# A minibinder for the loop face of a DUF2190 family protein

Small side chains and exposed backbone give a binder little to grip. That was the problem posed by this site on the DUF2190 family protein from Phascolarctobacterium succinatutens: loops made largely of alanine, glycine and other nonpolar residues, with acidic side chains nearby. A binder had to cover that surface while accommodating its polar groups.

Target sequence: MAKENAIFRRNGDKMDYKCTAAVAPGDIIKLAGGLVGVAETGGLKDDIIALTMRGVFEVESTGAIAQGAAVYLTADGKVTATKGTNTFIGICWAAAGSSDTRALVAINVGVAPAAAG

Starting binder, 71 residues: SSRAEELARRILPRLPPNYAITFVKYFGHLMRKLAGDGEKRRELERVLEAFAASDDIAAQSRELVRFVNAQ

Folding the sequences together gives this model.
């Protein structure tokens, strides 16, 4: 019997996640390995919930963000074009002006810009 | 039925499914955890009163999550 090295199982749109604290629906969860997931429902600590792993999300934002720019998540849950110590989460789907308070982010796509680039 | 239960009955029908499922988890957990703690039960009532009075379901769900995590 031949076995493929890589066997298809699923599209990877959702991941089961064991909560480490209570989370609300729509929370952006940082995962080991540098990805994020968006909570489909909330949960209590130790609950298994679904994270949405792909898609364009509307998120509270700060500052202008150009279309296609790297997007980072701040400690208070906003998205920004400013790397600083913020976590890379994807790319900006449509330009957000400096006066806009929400932006569209495609999660888990693109790569964080290299330092000293 | 308690005041918290009355508030929950007013809140729950307004919630989209993903928020409703989440709310039931939080409410059940808090009612059990805060049983016998009158001061914390009054704090829960205040949080639920604010929830019931607001039309911003996402913001109030985040407030409720903060309350859960503080207990």
């Amino acid at each position: 019997m031949a076995k493929e090295n890589a066997i298809f199982r699923r599209n990877g749109d959702k991941m089961d996640y064991k909560c480490t604290a209570a989370v609300a629906p729509g929370d952006i969860i940082k995962l080991a390995g540098g990805l994020v997931g968006v909570a489909e429902t909330g949960g209590l600590k130790d609950d298994i919930i679904a994270l949405t792993m792909r898609g364009v999300f509307e998120v509270e934002s700060t500052g202008a963000i150009a279309q296609g720019a790297a997007v980072y998540l701040t400690a208070d849950g906003k998205v920004t074009a400013t790397k600083g110590t913020n976590t890379f989460i994807g790319i900006c789907w449509a330009a957000a002006g400096s006066s806009d308070t929400r932006a569209l982010v495609a999660i888990n796509v693109g790569v964080a810009p290299a330092a000293a680039g | 039925s308690s005041r918290a239960e009355e508030l929950a009955r007013r809140i729950l029908p307004r919630l989209p499914p993903n928020y409703a499922i989440t709310f039931v988890k939080y409410f059940g957990h808090l009612m059990r955890k805060l049983a016998g703690d009158g001061e914390k039960r009054r704090e829960l009532e205040r949080v639920l009163e604010a929830f019931a009075a607001s039309d911003d379901i996402a913001a109030q769900s985040r407030e409720l999550v903060r309350f859960v995590n503080a207990q």

All structures were predictions, and every change in binding was computed from them rather than measured.

The binder began with helices 2 and 4 against the target. Helix 2 met target Pro25, the loop from Glu40 to Leu44, and Asp47, while helix 4 covered target Ala22 to Ala24. Each variant was made from the baseline, the best design up to that point, and compared with it. All mutations were in the binder.

## Contacts at target Pro25 and Ala22

Were the binder to take on Y19L, the predicted result would be a loss of binding. Tyr19, on helix 2, had rested against target Pro25. Leucine kept that contact, although binder Lys25 lost its hold on target Leu44. Aromatic rings stack well on proline, and a branched aliphatic group may have been a poorer substitute.

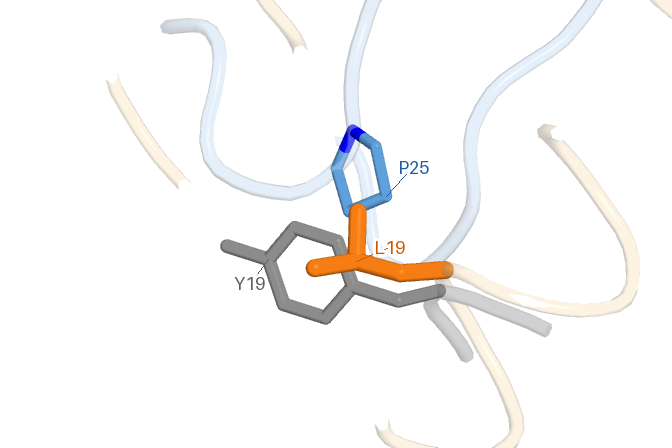
Y19L beside target Pro25, with the old side chain in gray, the new one in orange and target residues in blue. Only one of the repeated predictions is pictured each time, with dashes for its possible hydrogen bonds; only those that persist from model to model count as bonds in the text.

The binder bearing N69E underperformed the baseline in the model. Like the helix 4 asparagine it replaced, glutamate touched target Ala22 and hydrogen-bonded to its backbone. However, binder Val65 lost target Val23, binder Val68 lost Ala22, and binder Lys25 lost Leu44. The longer, charged side chain may have kept its bond at the expense of the surrounding fit.

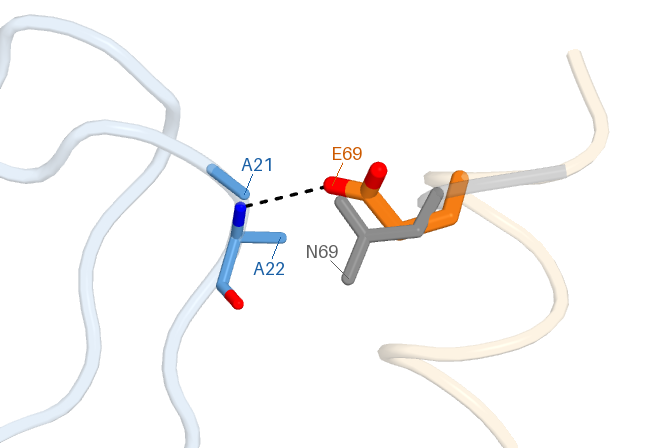
N69E with target Ala21 and Ala22.

For predicted binding, Y19A was harmful. Alanine made no lasting contact with the target, leaving Pro25 without the tyrosine's cover, and binder Lys25 again came away from target Leu44. A methyl group was apparently too short.

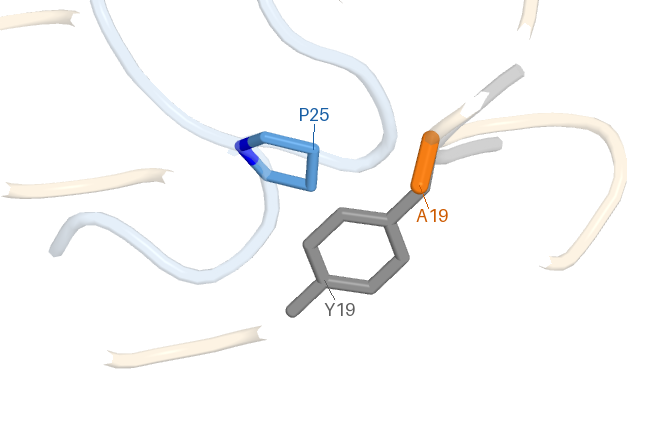
Y19A with target Pro25.

With Y19S, the expected result was also a loss of binding. Serine only grazed target Pro25, and the same contact between binder Lys25 and target Leu44 disappeared. A hydroxyl without the ring evidently could not stand in for tyrosine.

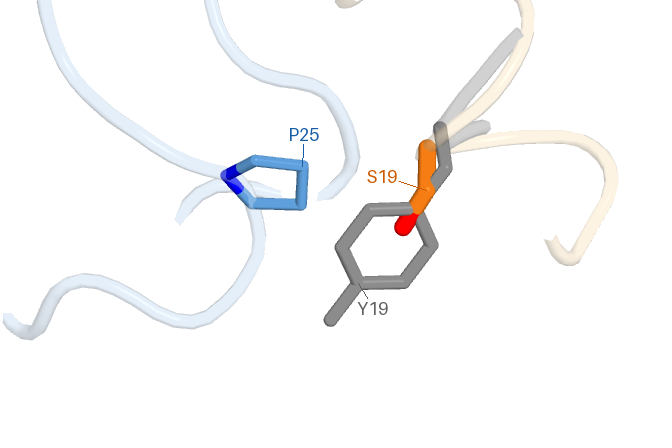
Y19S with target Pro25.

The binder bearing V68A was predicted to underperform the baseline. Val68, on helix 4, had leaned on target Ala22, but the alanine variant could not be placed reliably on the target. Lost nonpolar bulk was a plausible cause. The starting design remained the baseline.

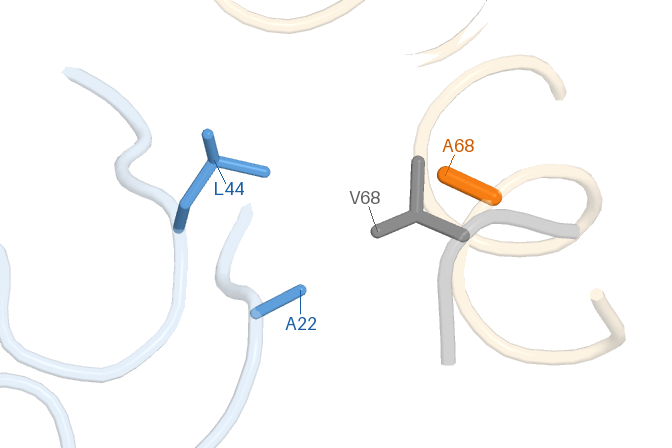
V68A with target Ala22 and Leu44.

## Helices 2 and 4 across the loops

Together, Y26L, R62E and V68L were very harmful to computed binding. Binder Tyr26 had hydrogen-bonded to the backbone of target Val23 and touched Leu44, while binder Arg62 had skimmed Ala24 and Val68 had met Ala22. The variant's position on the target was too uncertain to read new contacts, and no single mutation could be blamed.

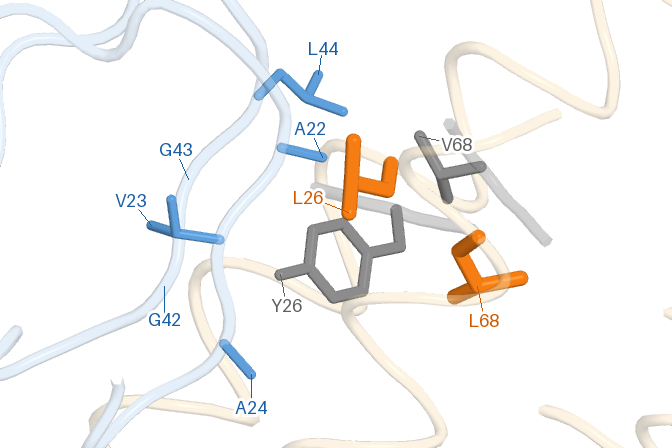
Y26L and V68L, laid onto the earlier design's pose, with target Ala22 to Ala24 and Gly42 to Leu44.

Were the binder to take on L44F, S61M and V68L, the predicted result would be an improvement in binding. Leu68 kept valine's contact with target Ala22 and also reached target Leu44, spanning the two loops. Met61, on helix 4, brushed target Ala24 and Pro25, where serine had brushed only Ala24. Binder position 44, on helix 3, made no persistent target contact as either residue. Greater nonpolar coverage may have helped, though the contributions were not separated. All three mutations entered the baseline.

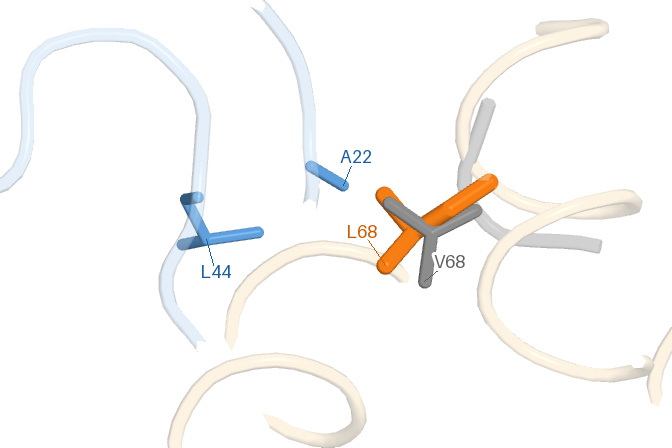
V68L with target Ala22 and Leu44.

The binder bearing Y19I, T22S and N69F fell far below the baseline in the prediction, and no dependable arrangement of the complex emerged. The mutations removed the ring over target Pro25, trimmed the threonine that touched Pro25 and Gly42 and bonded to the Gly42 backbone, and replaced the amide bonded to target Ala22. Any of these could have mattered.

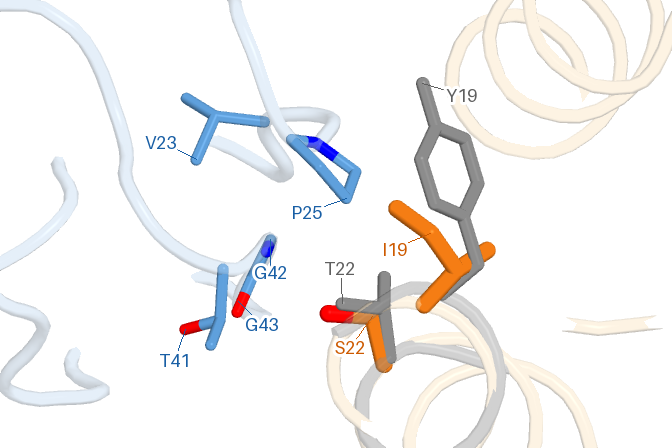
T22S and Y19I, laid onto the earlier design's pose, with target Val23, Pro25 and Thr41 to Gly43.

For modelled binding, N18V with R62E was beneficial. On helix 2, Asn18 had bonded to the backbone of target Glu40 and touched Thr41. Valine gave up the bond, kept Thr41 and gained Pro25. Arg62 had no stable contact in this baseline, whereas Glu62 sat near target Asp27, a pairing that would ordinarily repel. The added nonpolar contact was the easier explanation for the gain, but neither mutation was tested alone. Both were carried forward.

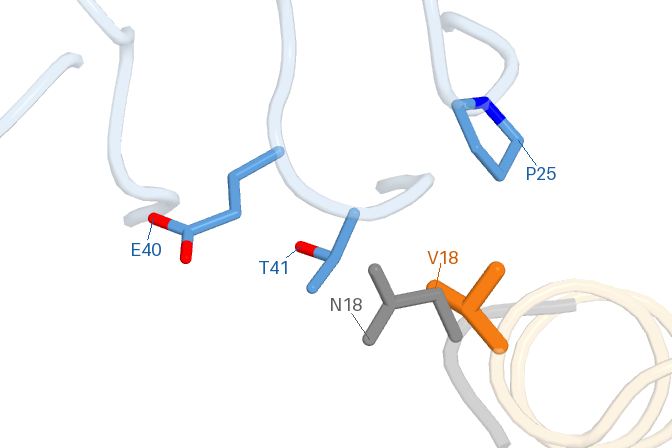
N18V with target Pro25, Glu40 and Thr41.

## The binder's tyrosines and charged residues

Were the binder to take on Y19F, essentially no change in binding would be expected. Phenylalanine lay against target Pro25 as tyrosine had, suggesting that the ring mattered and the hydroxyl was dispensable. The baseline kept Tyr19.

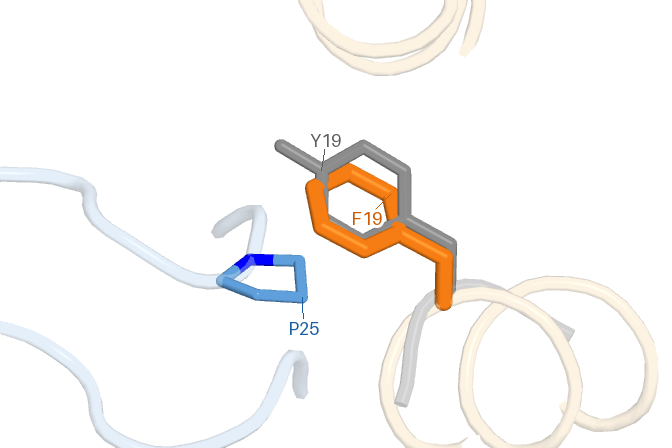
Y19F with target Pro25.

The binder bearing Y19K underperformed the baseline in the calculation. Lysine made only glancing contact with target Pro25. It had length, but its flexible, charged chain offered no flat face to the proline.

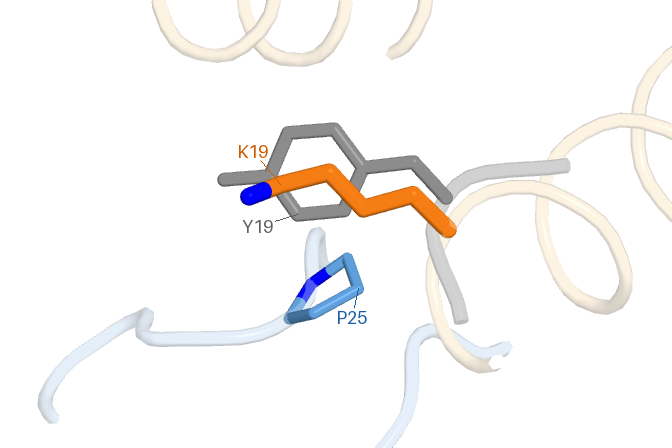
Y19K with target Pro25.

The combination of Y26F, E62I and N69A was predicted to be very harmful. Phe26 touched target Gly43 and Leu44 but lacked tyrosine's bond to the Val23 backbone. Ile62 removed the like-charge pairing with target Asp27 and just reached Ala24. Ala69 lost both the bond to target Ala22 and the contact with it, and binder Lys25 slipped off target Leu44. Losing backbone bonds on both helices may have been costly, and relieving the charge pairing did not compensate.

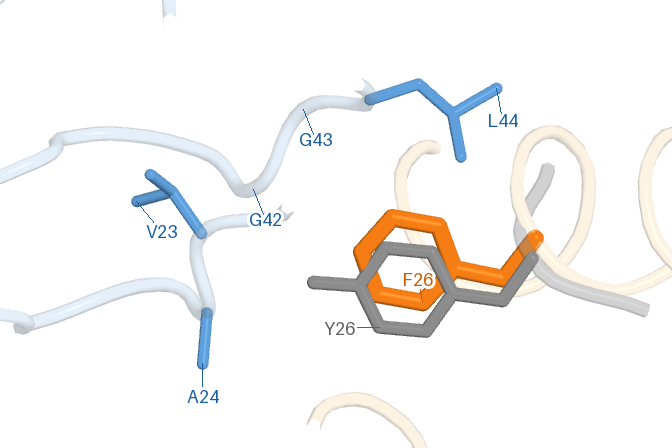
Y26F with target Val23, Ala24 and Gly42 to Leu44.

With K25Y, E62D and N69D, the computed result was a large loss of binding. The model found no trustworthy placement for this variant. Binder Lys25 had formed a salt bridge with target Asp47 and lain along Leu44, and tyrosine could not supply its charge. Asp62 remained acidic, while Asp69 lacked the amide that could donate a hydrogen bond to target Ala22. A more negative binder may have suited this acidic site poorly, although the mutations were not tested separately.

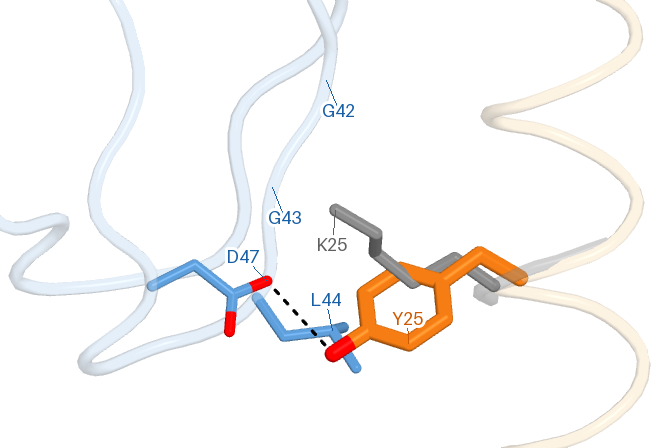
K25Y with target Gly42 to Leu44 and Asp47.

## Around target Leu44

The binder bearing Y26L alone was predicted to outperform the baseline. Leucine kept the contact with target Leu44 but gave up the bond to the Val23 backbone, and binder Leu68 loosened from target Ala22. Those losses did not explain the gain, though a smaller aliphatic side chain may have fitted better between the loops. Y26L joined the baseline, which now held all three mutations of the earlier Y26L, R62E and V68L variant. Their effect apparently depended on the rest of the binder.

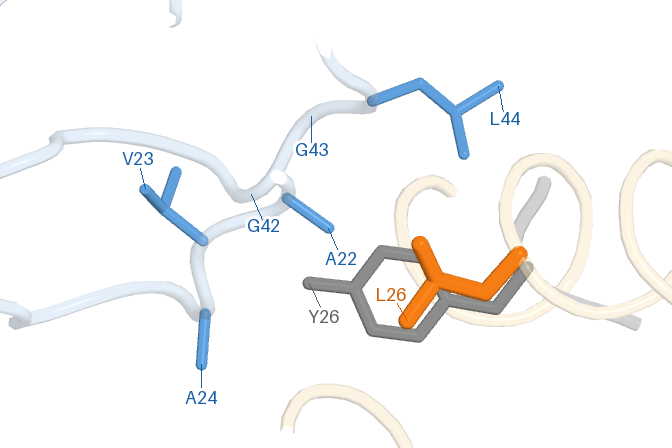
Y26L with target Ala22 to Ala24 and Gly42 to Leu44.

For predicted binding, L26I was inconsequential. Isoleucine met target Leu44 only lightly, but binder Leu68 regained target Ala22, and the two shifts may have offset each other. Leu26 stayed.

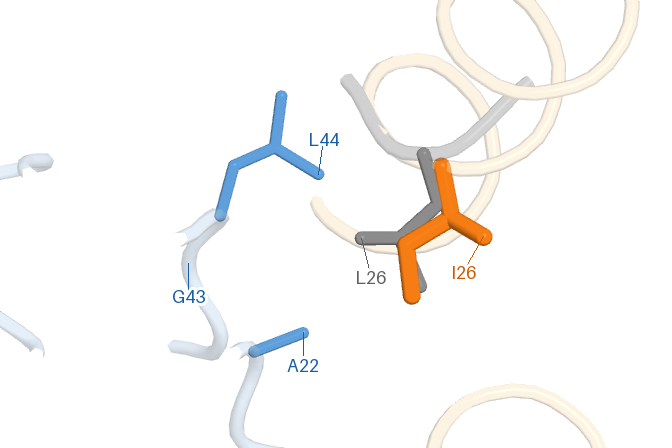
L26I with target Ala22, Gly43 and Leu44.

## The Ala22 to Pro25 loop and its neighbors

Were the binder to take on Y19W and M61R, the modelled result would be a large loss of binding. Tryptophan covered target Ala24 as well as Pro25. Met61 had by now settled against Ala24, but arginine found no lasting partner. Binder Val65 lost target Val23 and Ala24, and Glu62 moved away from target Asp27, although Leu68 regained Ala22. The pattern suggested that helix 4 had been displaced, perhaps by the new charge, the larger ring or both.

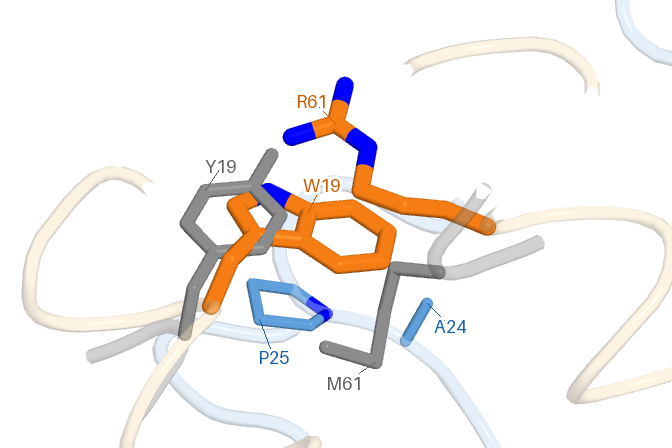
Y19W and M61R with target Ala24 and Pro25.

The binder bearing Y19M and E62D underperformed the baseline in the model. Methionine still touched target Pro25, and the shorter Asp62 remained near target Asp27, while binder Met61 lost target Ala24. The result was consistent with a preference for a ring at position 19, but the aspartate could also have contributed.

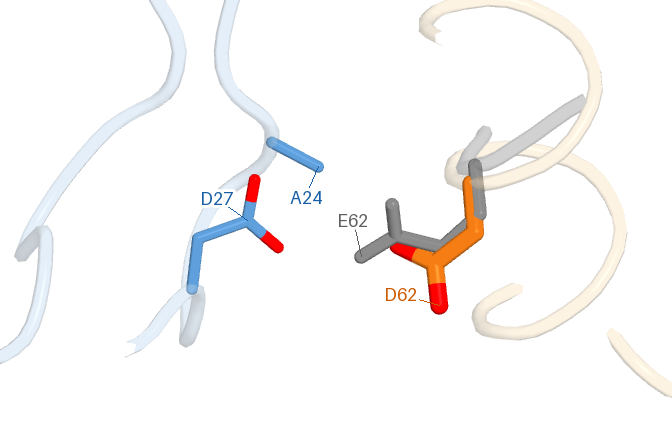
E62D with target Ala24 and Asp27.

For computed binding, Y19W with L68I made little difference. Tryptophan kept the contact with target Pro25. Ile68 sat against target Ala22, where Leu68 had been only marginally in touch with Ala22 and Leu44. Tryptophan's acceptance here cast more suspicion on M61R in the earlier pair, without proving it responsible. Neither mutation was retained.

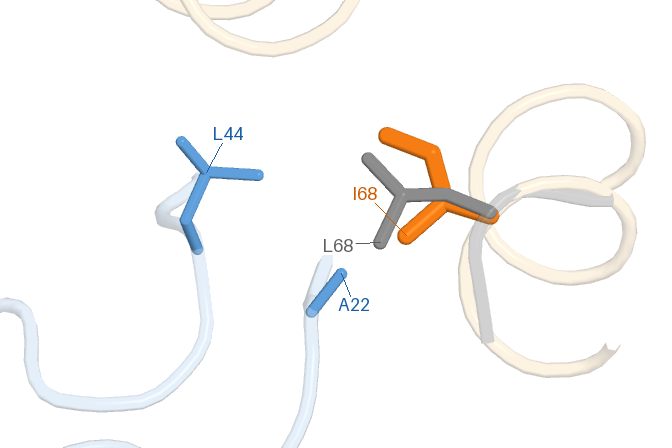
L68I with target Ala22 and Leu44.

With Y19F and L26H, the predicted result was a large loss of binding. The baseline's contacts with target Pro25 and Leu44 could not be followed, because the variant's placement was unreliable. Since Y19F alone had been neutral in an earlier baseline, histidine was the likelier cause, putting a polar ring where leucine had met target Leu44.

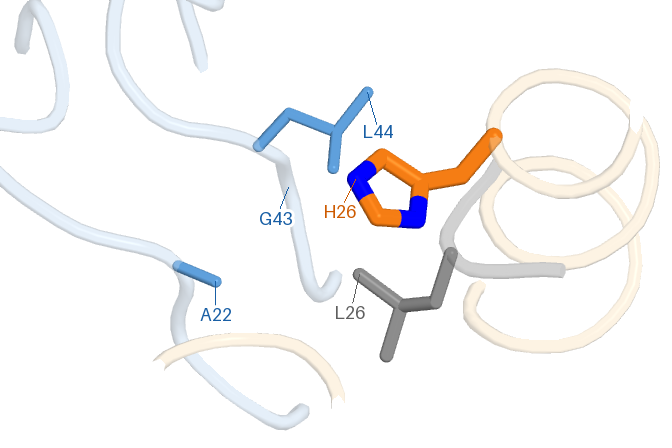
L26H, laid onto the earlier design's pose, with target Ala22, Gly43 and Leu44.

## The whole interface

The best design carried N18V, Y26L, L44F, S61M, R62E and V68L. It was predicted to bind far better than the starting binder, and its interface was modelled with confidence.

Final binder: SSRAEELARRILPRLPPVYAITFVKLFGHLMRKLAGDGEKRREFERVLEAFAASDDIAAQMEELVRFLNAQ

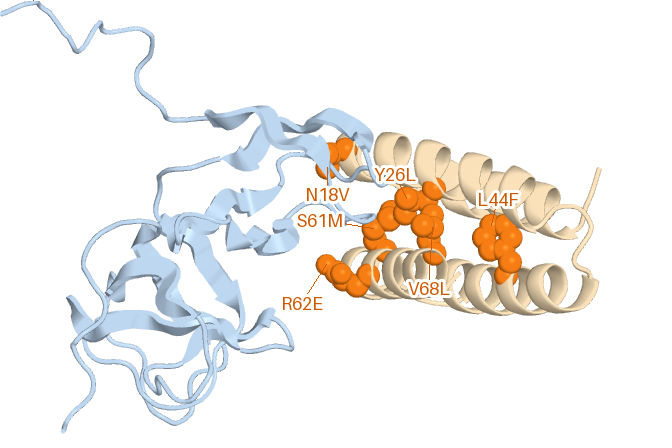
The final complex, with the target in pale blue, the binder in pale orange and side chains that differ from the start as orange spheres.

On helix 2, the predictions favored nonpolar cover for both target loops. Binder position 19 did best with an aromatic ring over target Pro25, and small, aliphatic or charged replacements fared worse. Position 26 suited leucine or isoleucine beside target Leu44, which binder His29 also touched. Val18 against target Pro25 and Thr41 was part of a favorable pair.

On helix 4, they favored Met61 and Val65 along target Ala22 to Ala24, with an aliphatic residue larger than alanine at position 68, even though Leu68 ended with only marginal contact. The separate value of binder Phe44 and Glu62 remained unresolved.

The polar contacts that persisted were binder Thr22 to the target Gly42 backbone, binder Asn69 to the target Ala22 backbone, and binder Lys25 to target Asp47. Every variant that changed these residues fared worse, though only position 69 was changed alone. The predictions therefore favored keeping them, and avoiding an acid at position 69 and, less certainly, arginine at 61 or histidine at 26.